The target was an SCP2 domain-containing protein from Candidatus Bathyarchaeota, or possibly a single domain of it.

Target sequence: MAFQERFESGVARFNKKVRESREILEVLEEYDGRSITLKVTDDTVYVFKIGREGLSLEVSPANPLEDMYLETSSQVLRRMLDEKKLNPTDLLLGKIKWRNISLKEVSIVKRLLEA

The binder was a nanobody, starting from this sequence: QVQLVESGGGLVQAGGSLRLSCAVSGRISSDRIDGWFRQAPGKEREFVATIIDILGSTLYADSVKGRFTISRDTAKNMVFLQMNSLKIEDTALYYCAVASPDYGGDEVPLGEYDYWGQGTQVTVSS

The predicted pose of the binder on its target:
């Protein structure tokens, strides 16, 4: 399955759960108007825009604005999605690179991915 | 304004244990990366262990895995290195280090910490 299809399905599932979780609603409210850029070094760029009602996905934007930024290879990303786990060791070893994102924000992404 | 002070070093026989402490003071977030490094005479500083407490993650150099444990007491703002089964090659000046949570760049390099202590000497004798 292509990453775009996996991300579209994941965003749909996440957005379906938004109304069911106060924790998710609070995170979305805090980060309203922010975005997460994920660069997959041997594929393309995915931008997840954050709004009060959920996430939206933009694939390969012509002019990506860098806000929160993550970068990894397709191999590492596939493992992460298959296992539904952000492994902090990948961060420490540089297999996932990050910019303009705090460790607290990474921990929130990790928790949401693994839920 | 951020200060790191190591303690707990000393002379110990091979096979013995020591616990190093690092007191972190000043205005720095508890949401940070803490590490231990060491430098033997005539050698370059090398990575020993790191902890990202908020992520529940630790990483160790291969040479110390299974013998050393990094930990943190967030309430006391202390970082520890429990060193067991010490070997002569563990003899070095041990430094604690901290990286800020708003690190910019393409990665969190193991050797690019923002703040460093002055070190505590560990000497392992046969």
């Amino acid at each position: 399955m292509a990453f775009q299809e996996r991300f579209e399905s994941g965003v749909a599932r996440f957005n379906k759960k938004v109304r069911e979780s106060r924790e998710i609603l609070e995170v979305l409210e805090e980060y309203d108007g922010r975005s997460i850029t994920l660069k997959v070094t041997d594929d393309t760029v995915y931008v997840f825009k954050i709004g009060r009602e959920g996430l939206s996905l933009e694939v390969s934007p012509a002019n990506p604005l860098e806000d929160m930024y993550l970068e990894t290879s397709s191999q590492v990303l596939r493992r992460m999605l298959d296992e539904k786990k952000l492994n902090p060791t990948d961060l420490l070893l540089g297999k996932i690179k990050w910019r303009n994102i705090s460790l607290k924000e990474v921990s929130i992404v990790k928790r949401l991915l693994e839920a | 304004q951020v200060q790191l002070v190591e303690s707990g070093g000393g002379l110990v026989q091979a096979g013995g244990s020591l616990r190093l402490s690092c007191a972190v003071s000043g205005r720095i977030s508890s949401d940070r990366i803490d590490g231990w490094f060491r430098q033997a005479p005539g050698k370059e500083r090398e990575f020993v262990a790191t902890i990202i407490d908020i992520l529940g993650s630790t990483l160790y150099a291969d040479s110390v895995k299974g013998r050393f444990t990094i930990s943190r007491d967030t309430a006391k703002n202390m970082v520890f290195l429990q060193m067991n089964s010490l070997k002569i090659e563990d003899t070095a000046l041990y430094y604690c280090a901290v990286a800020s949570p708003d690190y910019g760049g393409d990665e969190v390099p193991l050797g690019e910490y923002d703040y460093w202590g002055q070190g505590t000497q560990v000497t392992v004798s046969s």

The site on the target comprised a largely hydrophobic helical stretch (P88, T89, L91, L92, L93), the loop residue G94, a strand carrying K97 and W98, and another helical stretch (L103, K104, V106, S107, K110). Numbering runs sequentially along each chain, not by an antibody scheme, and all mutations were in the binder. Every structure and change in binding was computed, and none was measured at the bench.

The first mutant combined Y103G, P109F and L110P in CDR3. The starting nanobody could not be placed reliably on the target, so the old residues had no assignable partners. The mutations were predicted to destabilize the complex and were dropped. The mutant's placement was also uncertain, leaving no contacts to explain the result.

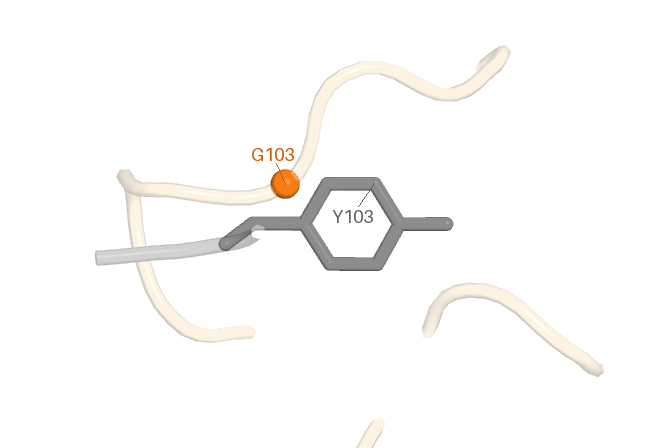
Y103G, with the old binder laid onto the new pose, the old side chain gray and the new one orange; target residues, blue in close-ups, are too distant to appear here. Throughout, dashed lines are the polar contacts of just the one model drawn; a bond that most other predictions lack is treated as absent in the text.

D31Y and R32K in CDR1 came with S57I in CDR2, again at positions with no known partners. This set was also predicted to destabilize the complex. No dependable binding mode emerged, and the starting nanobody remained the parent sequence.

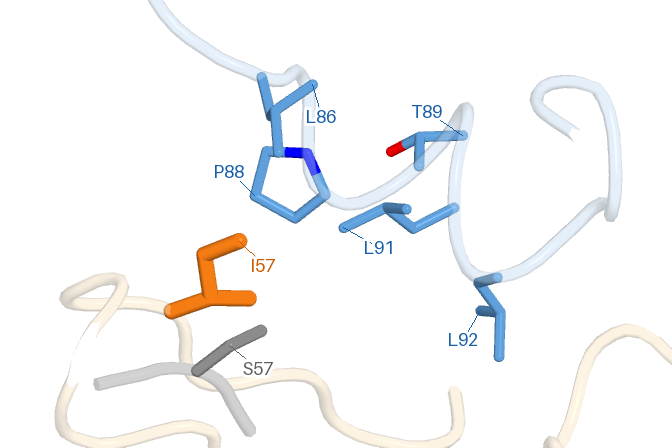
S57I with target L86, P88, T89, L91 and L92.

G104N and V108T put small polar side chains at CDR3 positions whose contacts were likewise undefined. The pair was predicted to stabilize the complex and was carried forward. The nanobody now had a discernible pose, with N104 grazing target R99 and N100, and T108 grazing target W98. Such light contacts explained little, although replacing a glycine may have restricted the loop's conformations.

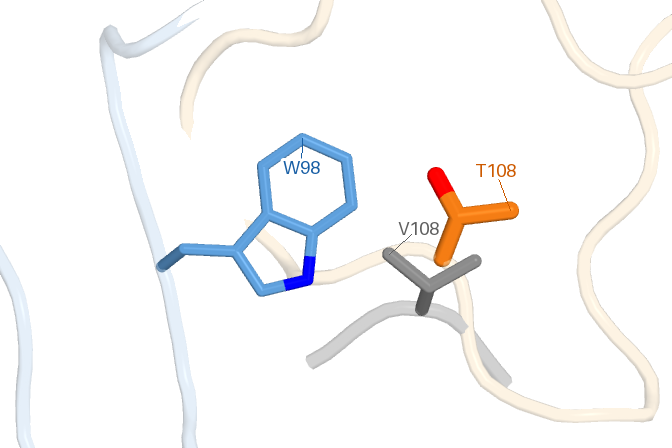
V108T beside target W98.

Next came S57G and D106N. Binder S57 had rested against target P88, while D106 in CDR3 had no consistent partner. The mutant was predicted to stabilize the complex and became the parent sequence. G57 only brushed target P88, and N106 lay at the edge of target W98 and R99. Elsewhere, binder P109 gained packing on target L92 and binder E107 left target K97, suggesting that the benefit came from a resettling of the loops.

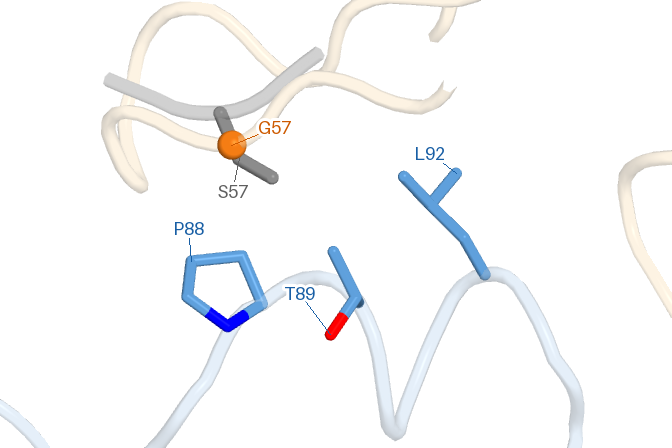
S57G with target P88, T89 and L92.

T58S and L59K altered neighbors in CDR2, where T58 had skimmed target T89 and L92, and L59 had packed against target L92 and L93. Together they were predicted to destabilize the complex severely, and neither was kept. The pose became unreliable. A charged lysine facing a pair of leucines was a plausible cause, though its effect was not separated from that of T58S.

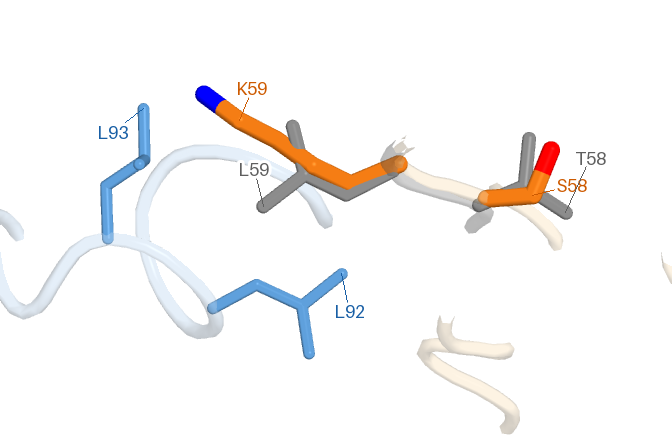
L59K and T58S, laid onto the earlier design's pose, with target L92 and L93.

In CDR3, S100D, Y103R and E107F were made together. Of the old residues, only Y103 had a steady contact, against target W98. The prediction was that they stabilized the complex, and all three entered the parent sequence. Neither D100 nor R103 engaged the target consistently, but F107 now packed against target W98. The tryptophan had exchanged one aromatic partner for another, perhaps a better placed one.

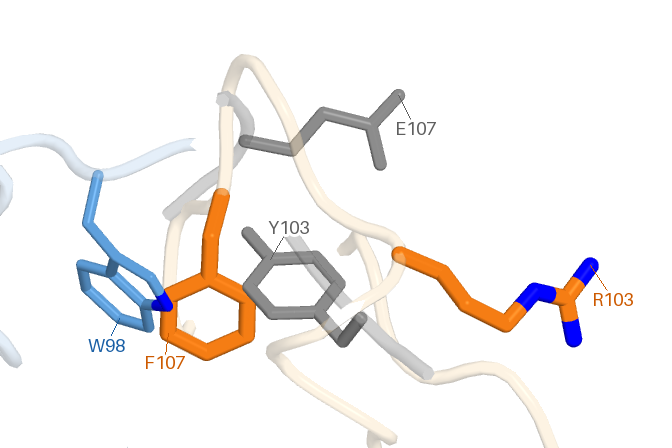
E107F and Y103R around target W98.

R32M, G56M and T58L put hydrophobic side chains at the rim of the interface. R32 had lightly touched target L103, G56 target P88, and T58 target T89 and L92. The combination was predicted to destabilize the complex greatly and was discarded. With no trustworthy pose the cause stayed open, though CDR2 may have lacked room for the added bulk.

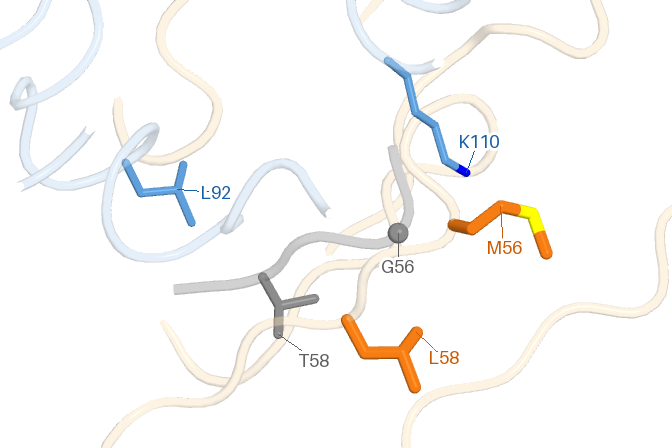
G56M and T58L with target L92 and K110.

L110P, G111E and E112A rewrote a stretch of CDR3 that had made no lasting contact with the target. This mutant was predicted to stabilize the complex and took over as the parent sequence. The new residues also stayed off the target, but others shifted. Binder I33 gained packing on target L92, and binder N104 packed against target K97 and hydrogen-bonded to the backbone of target W98. Meanwhile, binder I54 lost target S107 and binder P109 lost target L92. The effect was probably indirect, since adding a proline and removing a glycine can reshape a loop.

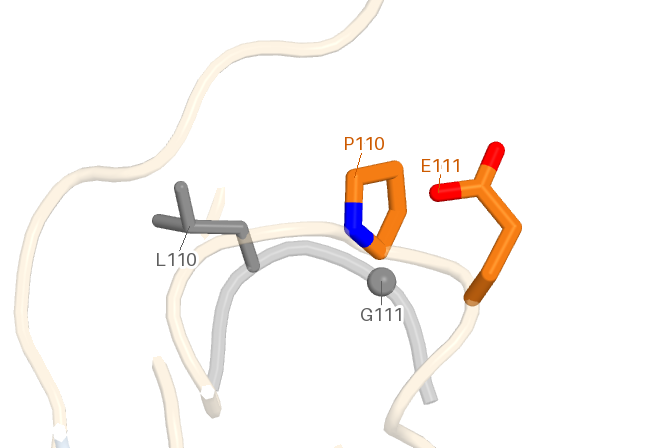
L110P and G111E, with the old binder laid onto the new pose and no target residue near enough to draw.

R103L was then paired with F107Y. In the parent sequence, R103 just reached target W98, while F107 packed against target L92 and W98 and shared a backbone-to-backbone hydrogen bond with that leucine. The pair was predicted to destabilize the complex and was not retained. Binder L103 gained packing and a backbone hydrogen bond with target W98, but Y107 held only its contacts with target L92, and binder N104 lost its packing on target K97. The gains apparently did not repay the losses.

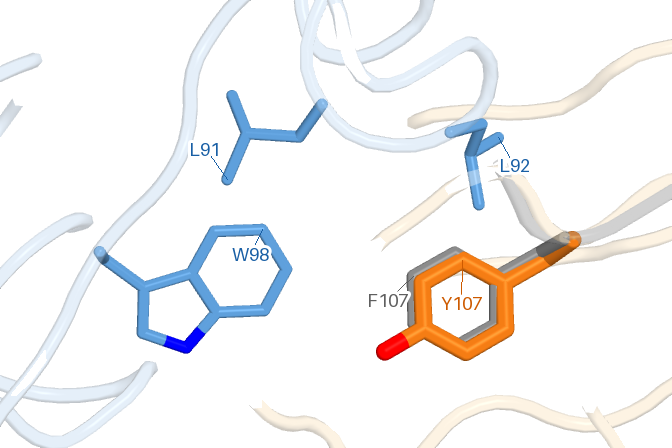
F107Y with target L91, L92 and W98.

Another mutant joined F107Y to L59Y. Both old side chains had leaned on target L92, with L59 also covering target L93 and F107 target W98. A large destabilization of the complex was predicted, so the parent sequence stood. The mutant could not be positioned with confidence. Larger, more polar tyrosines may have fitted poorly around the target's leucines.

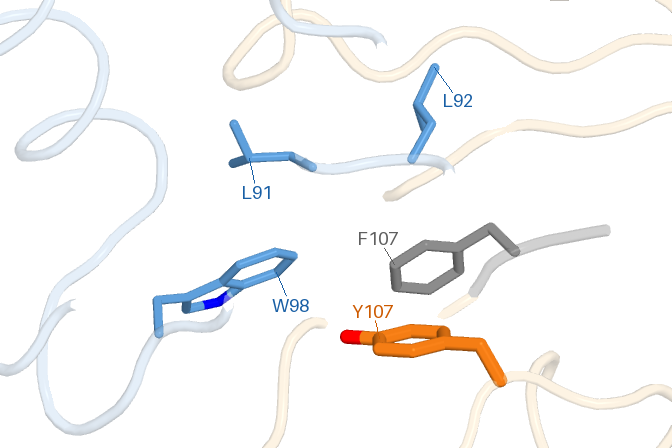
F107Y, laid onto the earlier design's pose, with target L91, L92 and W98.

L55F and N106M changed a CDR2 leucine nestled among target P88, L91, V106 and S107, and an asparagine lying against target L93. They were predicted to destabilize the complex strongly and were dropped. M106 kept the asparagine's contact, while F55 reached target L86 in place of target S107. Binder I33, I52 and I54 lost their packing on target L92, L103 and K104, respectively, as though the larger ring had propped the surfaces apart.

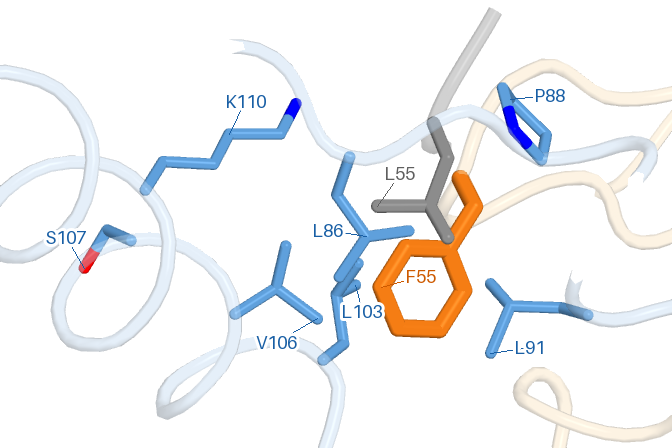
L55F among target L86, P88, L91, L103, V106, S107 and K110.

The same residues, with the same initial contacts, were changed by L55P and N106F. Here too the mutations were predicted to destabilize the complex by a wide margin, and they were set aside. F106 still lay on target L93, but P55 only skimmed target P88. Binder I54 moved from target K104 to P88, while binder D31 and I52 picked up target L103 and W98, respectively. Proline was probably too short to fill the leucine's place and may also have bent the loop.

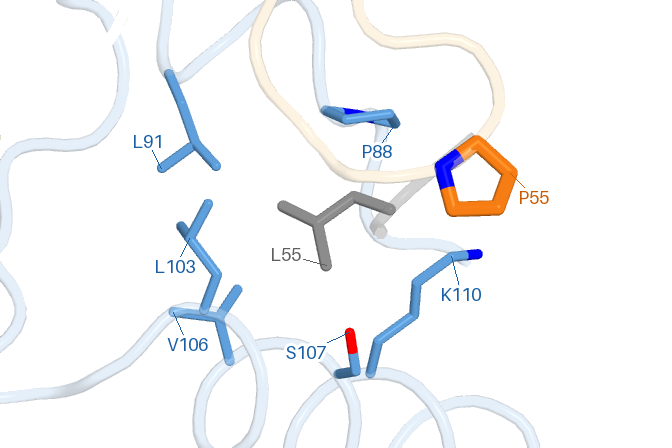
L55P with target P88, L91, L103, V106, S107 and K110.

D31L and I33L in CDR1 accompanied F107Y. D31 had grazed target L103 and K104, while I33 and F107 had both packed against target L92 and W98. The trio was predicted to destabilize the complex sharply and was not adopted. No reliable pose remained. Reshaping two side chains on the same hydrophobic patch may have spoiled the fit, but no single mutation could be blamed.

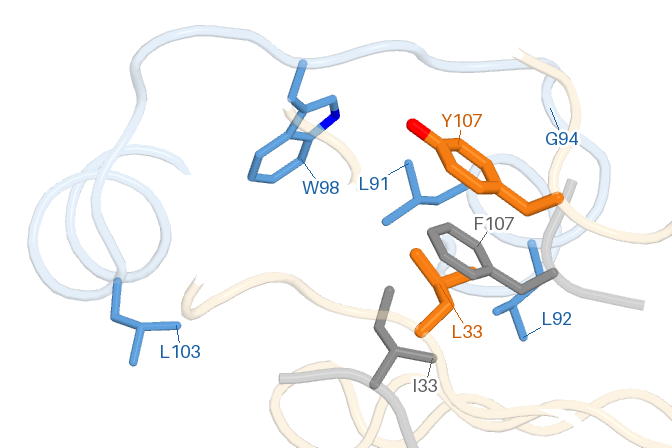
F107Y and I33L with target L91, L92, G94, W98 and L103.

I52V, N104S and G105K followed. I52 had bridged target L92 and L103, N104 had packed on target K97 and W98 and bonded to the latter's backbone, and G105 had lain loosely along target L91 to G94. The mutant was predicted to destabilize the complex, leaving the parent sequence unchanged. All those contacts survived, and binder I54 even regained target S107, so the contacts did not account for the result.

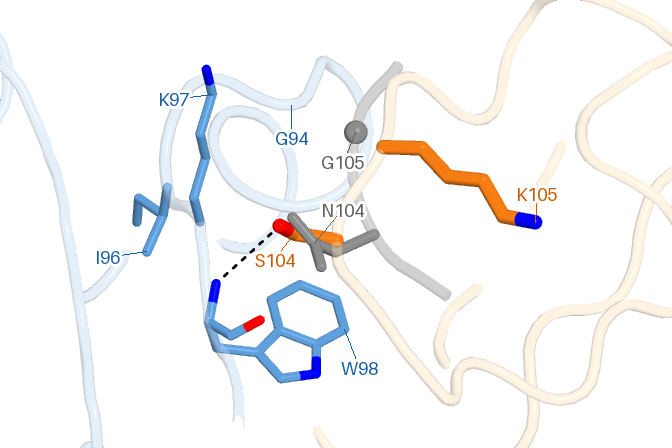
N104S and G105K beside target G94, I96, K97 and W98.

P101F and F107V relocated an aromatic ring within CDR3. P101 had packed on target L103 and hydrogen-bonded through its backbone to target W98, while F107 had spanned target L92 and W98. The exchange was predicted to destabilize the complex and was not kept. F101 retained the proline's contacts and added packing on target W98, S102 and V106, whereas V107 held target L92 but lost the tryptophan. Binder D31 and L55 gained target L103, and L55 lost target L91. The extra packing seemingly could not make up for the disturbance at binder positions 55 and 107.

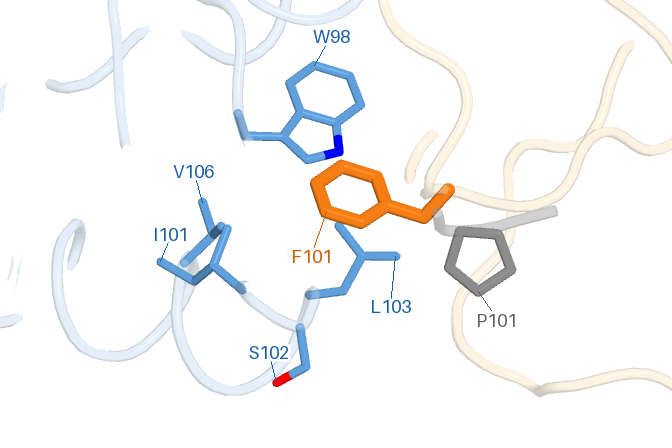
P101F with target W98, I101, S102, L103 and V106.

L55I, G57D and P101Y altered the leucine seated between the target's helical stretches, a glycine skirting target P88 and L92, and the proline contacting target W98 and L103. These mutations were predicted to destabilize the complex severely and were discarded. The binding mode became uncertain, so altered branching, a charge near nonpolar surface and added bulk all remained possible causes.

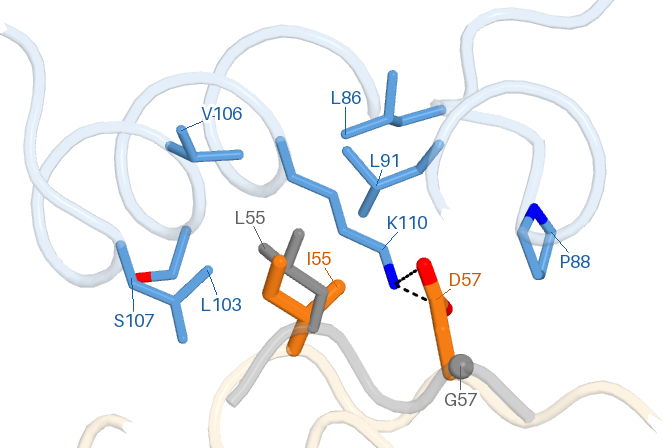
L55I and G57D with target L86, P88, L91, L103, V106, S107 and K110.

L55R was combined with G56P. L55 had packed against target P88, L91, V106 and S107, and G56 had brushed target P88. The prediction was a strongly destabilized complex, and the parent sequence was retained. R55 made only glancing contact with target K110, and P56 had no steady partner. Binder I54 shifted from target K104 to P88, and binder D31 gained target L103. Arginine probably suited neither the nonpolar hollow nor the nearby lysine, and proline may have strained the turn.

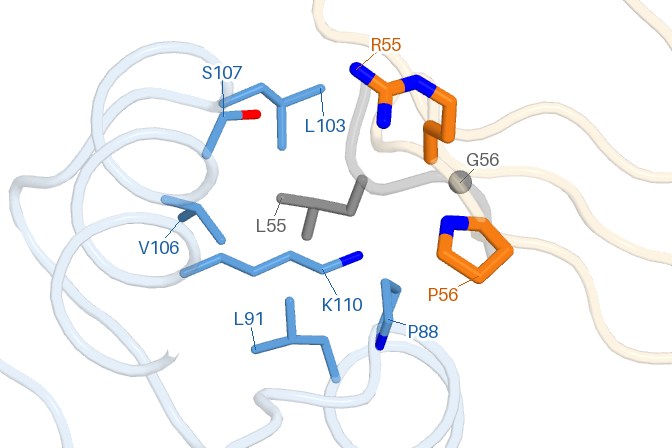
L55R and G56P with target P88, L91, L103, V106, S107 and K110.

G56S, L59Y and T108F were made together. G56 and T108 had lightly touched target P88 and L93, respectively, and L59 had rested on target L92 and L93. The set was predicted to destabilize the complex greatly and was dropped. No credible pose was left to inspect, although the result fitted the idea that the target's leucines preferred an aliphatic partner at binder position 59.

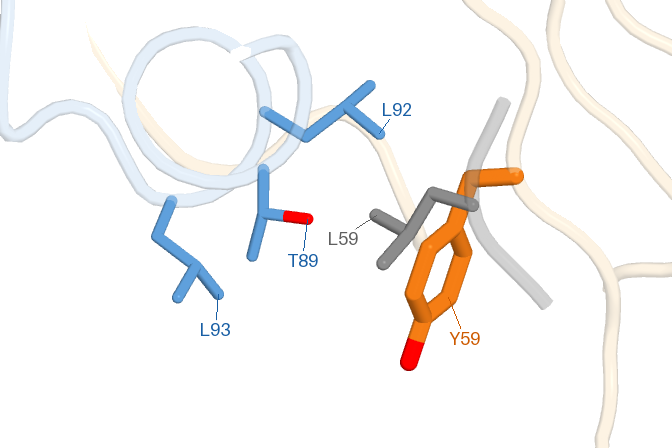
L59Y with target T89, L92 and L93.

The best design overall was the parent sequence reached with L110P, G111E and E112A, which also carried S57G, S100D, Y103R, G104N, D106N, E107F and V108T. Together these were predicted to stabilize the complex greatly relative to the start, and the interface was modelled with confidence.

Final sequence: QVQLVESGGGLVQAGGSLRLSCAVSGRISSDRIDGWFRQAPGKEREFVATIIDILGGTLYADSVKGRFTISRDTAKNMVFLQMNSLKIEDTALYYCAVADPDRNGNFTPPEAYDYWGQGTQVTVSS

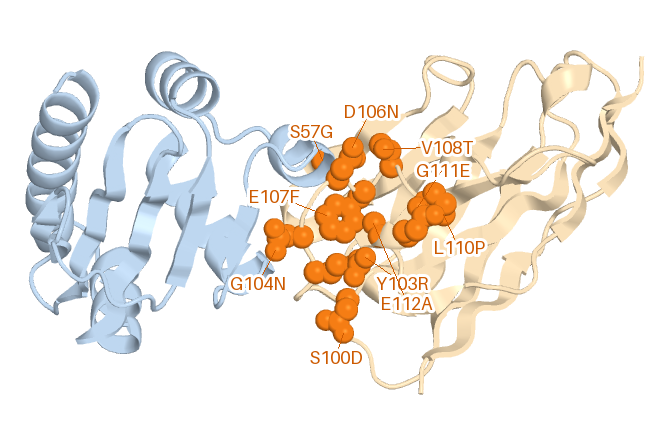
The whole final complex, with the target pale blue, the binder pale orange and the side chains that differ from the start shown as orange spheres.

For this target, the predictions favored a close-fitting hydrophobic surface. Binder I33, T50, I52, L59 and F107 gathered around target L92, binder L59 and N106 covered target L93, and binder I54 lay on target L103 and K104. Leucine was preferred at binder position 55, between the helical stretches, and at 59. Phenylalanine was preferred at 107, where it spanned target L92 and W98 and bonded to the leucine's backbone. Binder P101 and the small, polar N104 supplied hydrogen bonds to target W98, and binder residues 110 to 112 seemed to help by shaping CDR3 from outside the interface.

The predictions disfavored every mutant that put phenylalanine, proline, isoleucine or arginine at binder position 55, put lysine or tyrosine at 59, replaced G56, made position 101 aromatic, or exchanged F107 for tyrosine or valine. Each of these came with other mutations, so they were recurring patterns rather than isolated effects. On the whole, the models favored preserving the fit around target L92 and W98 over adding bulk to reach more of the surface.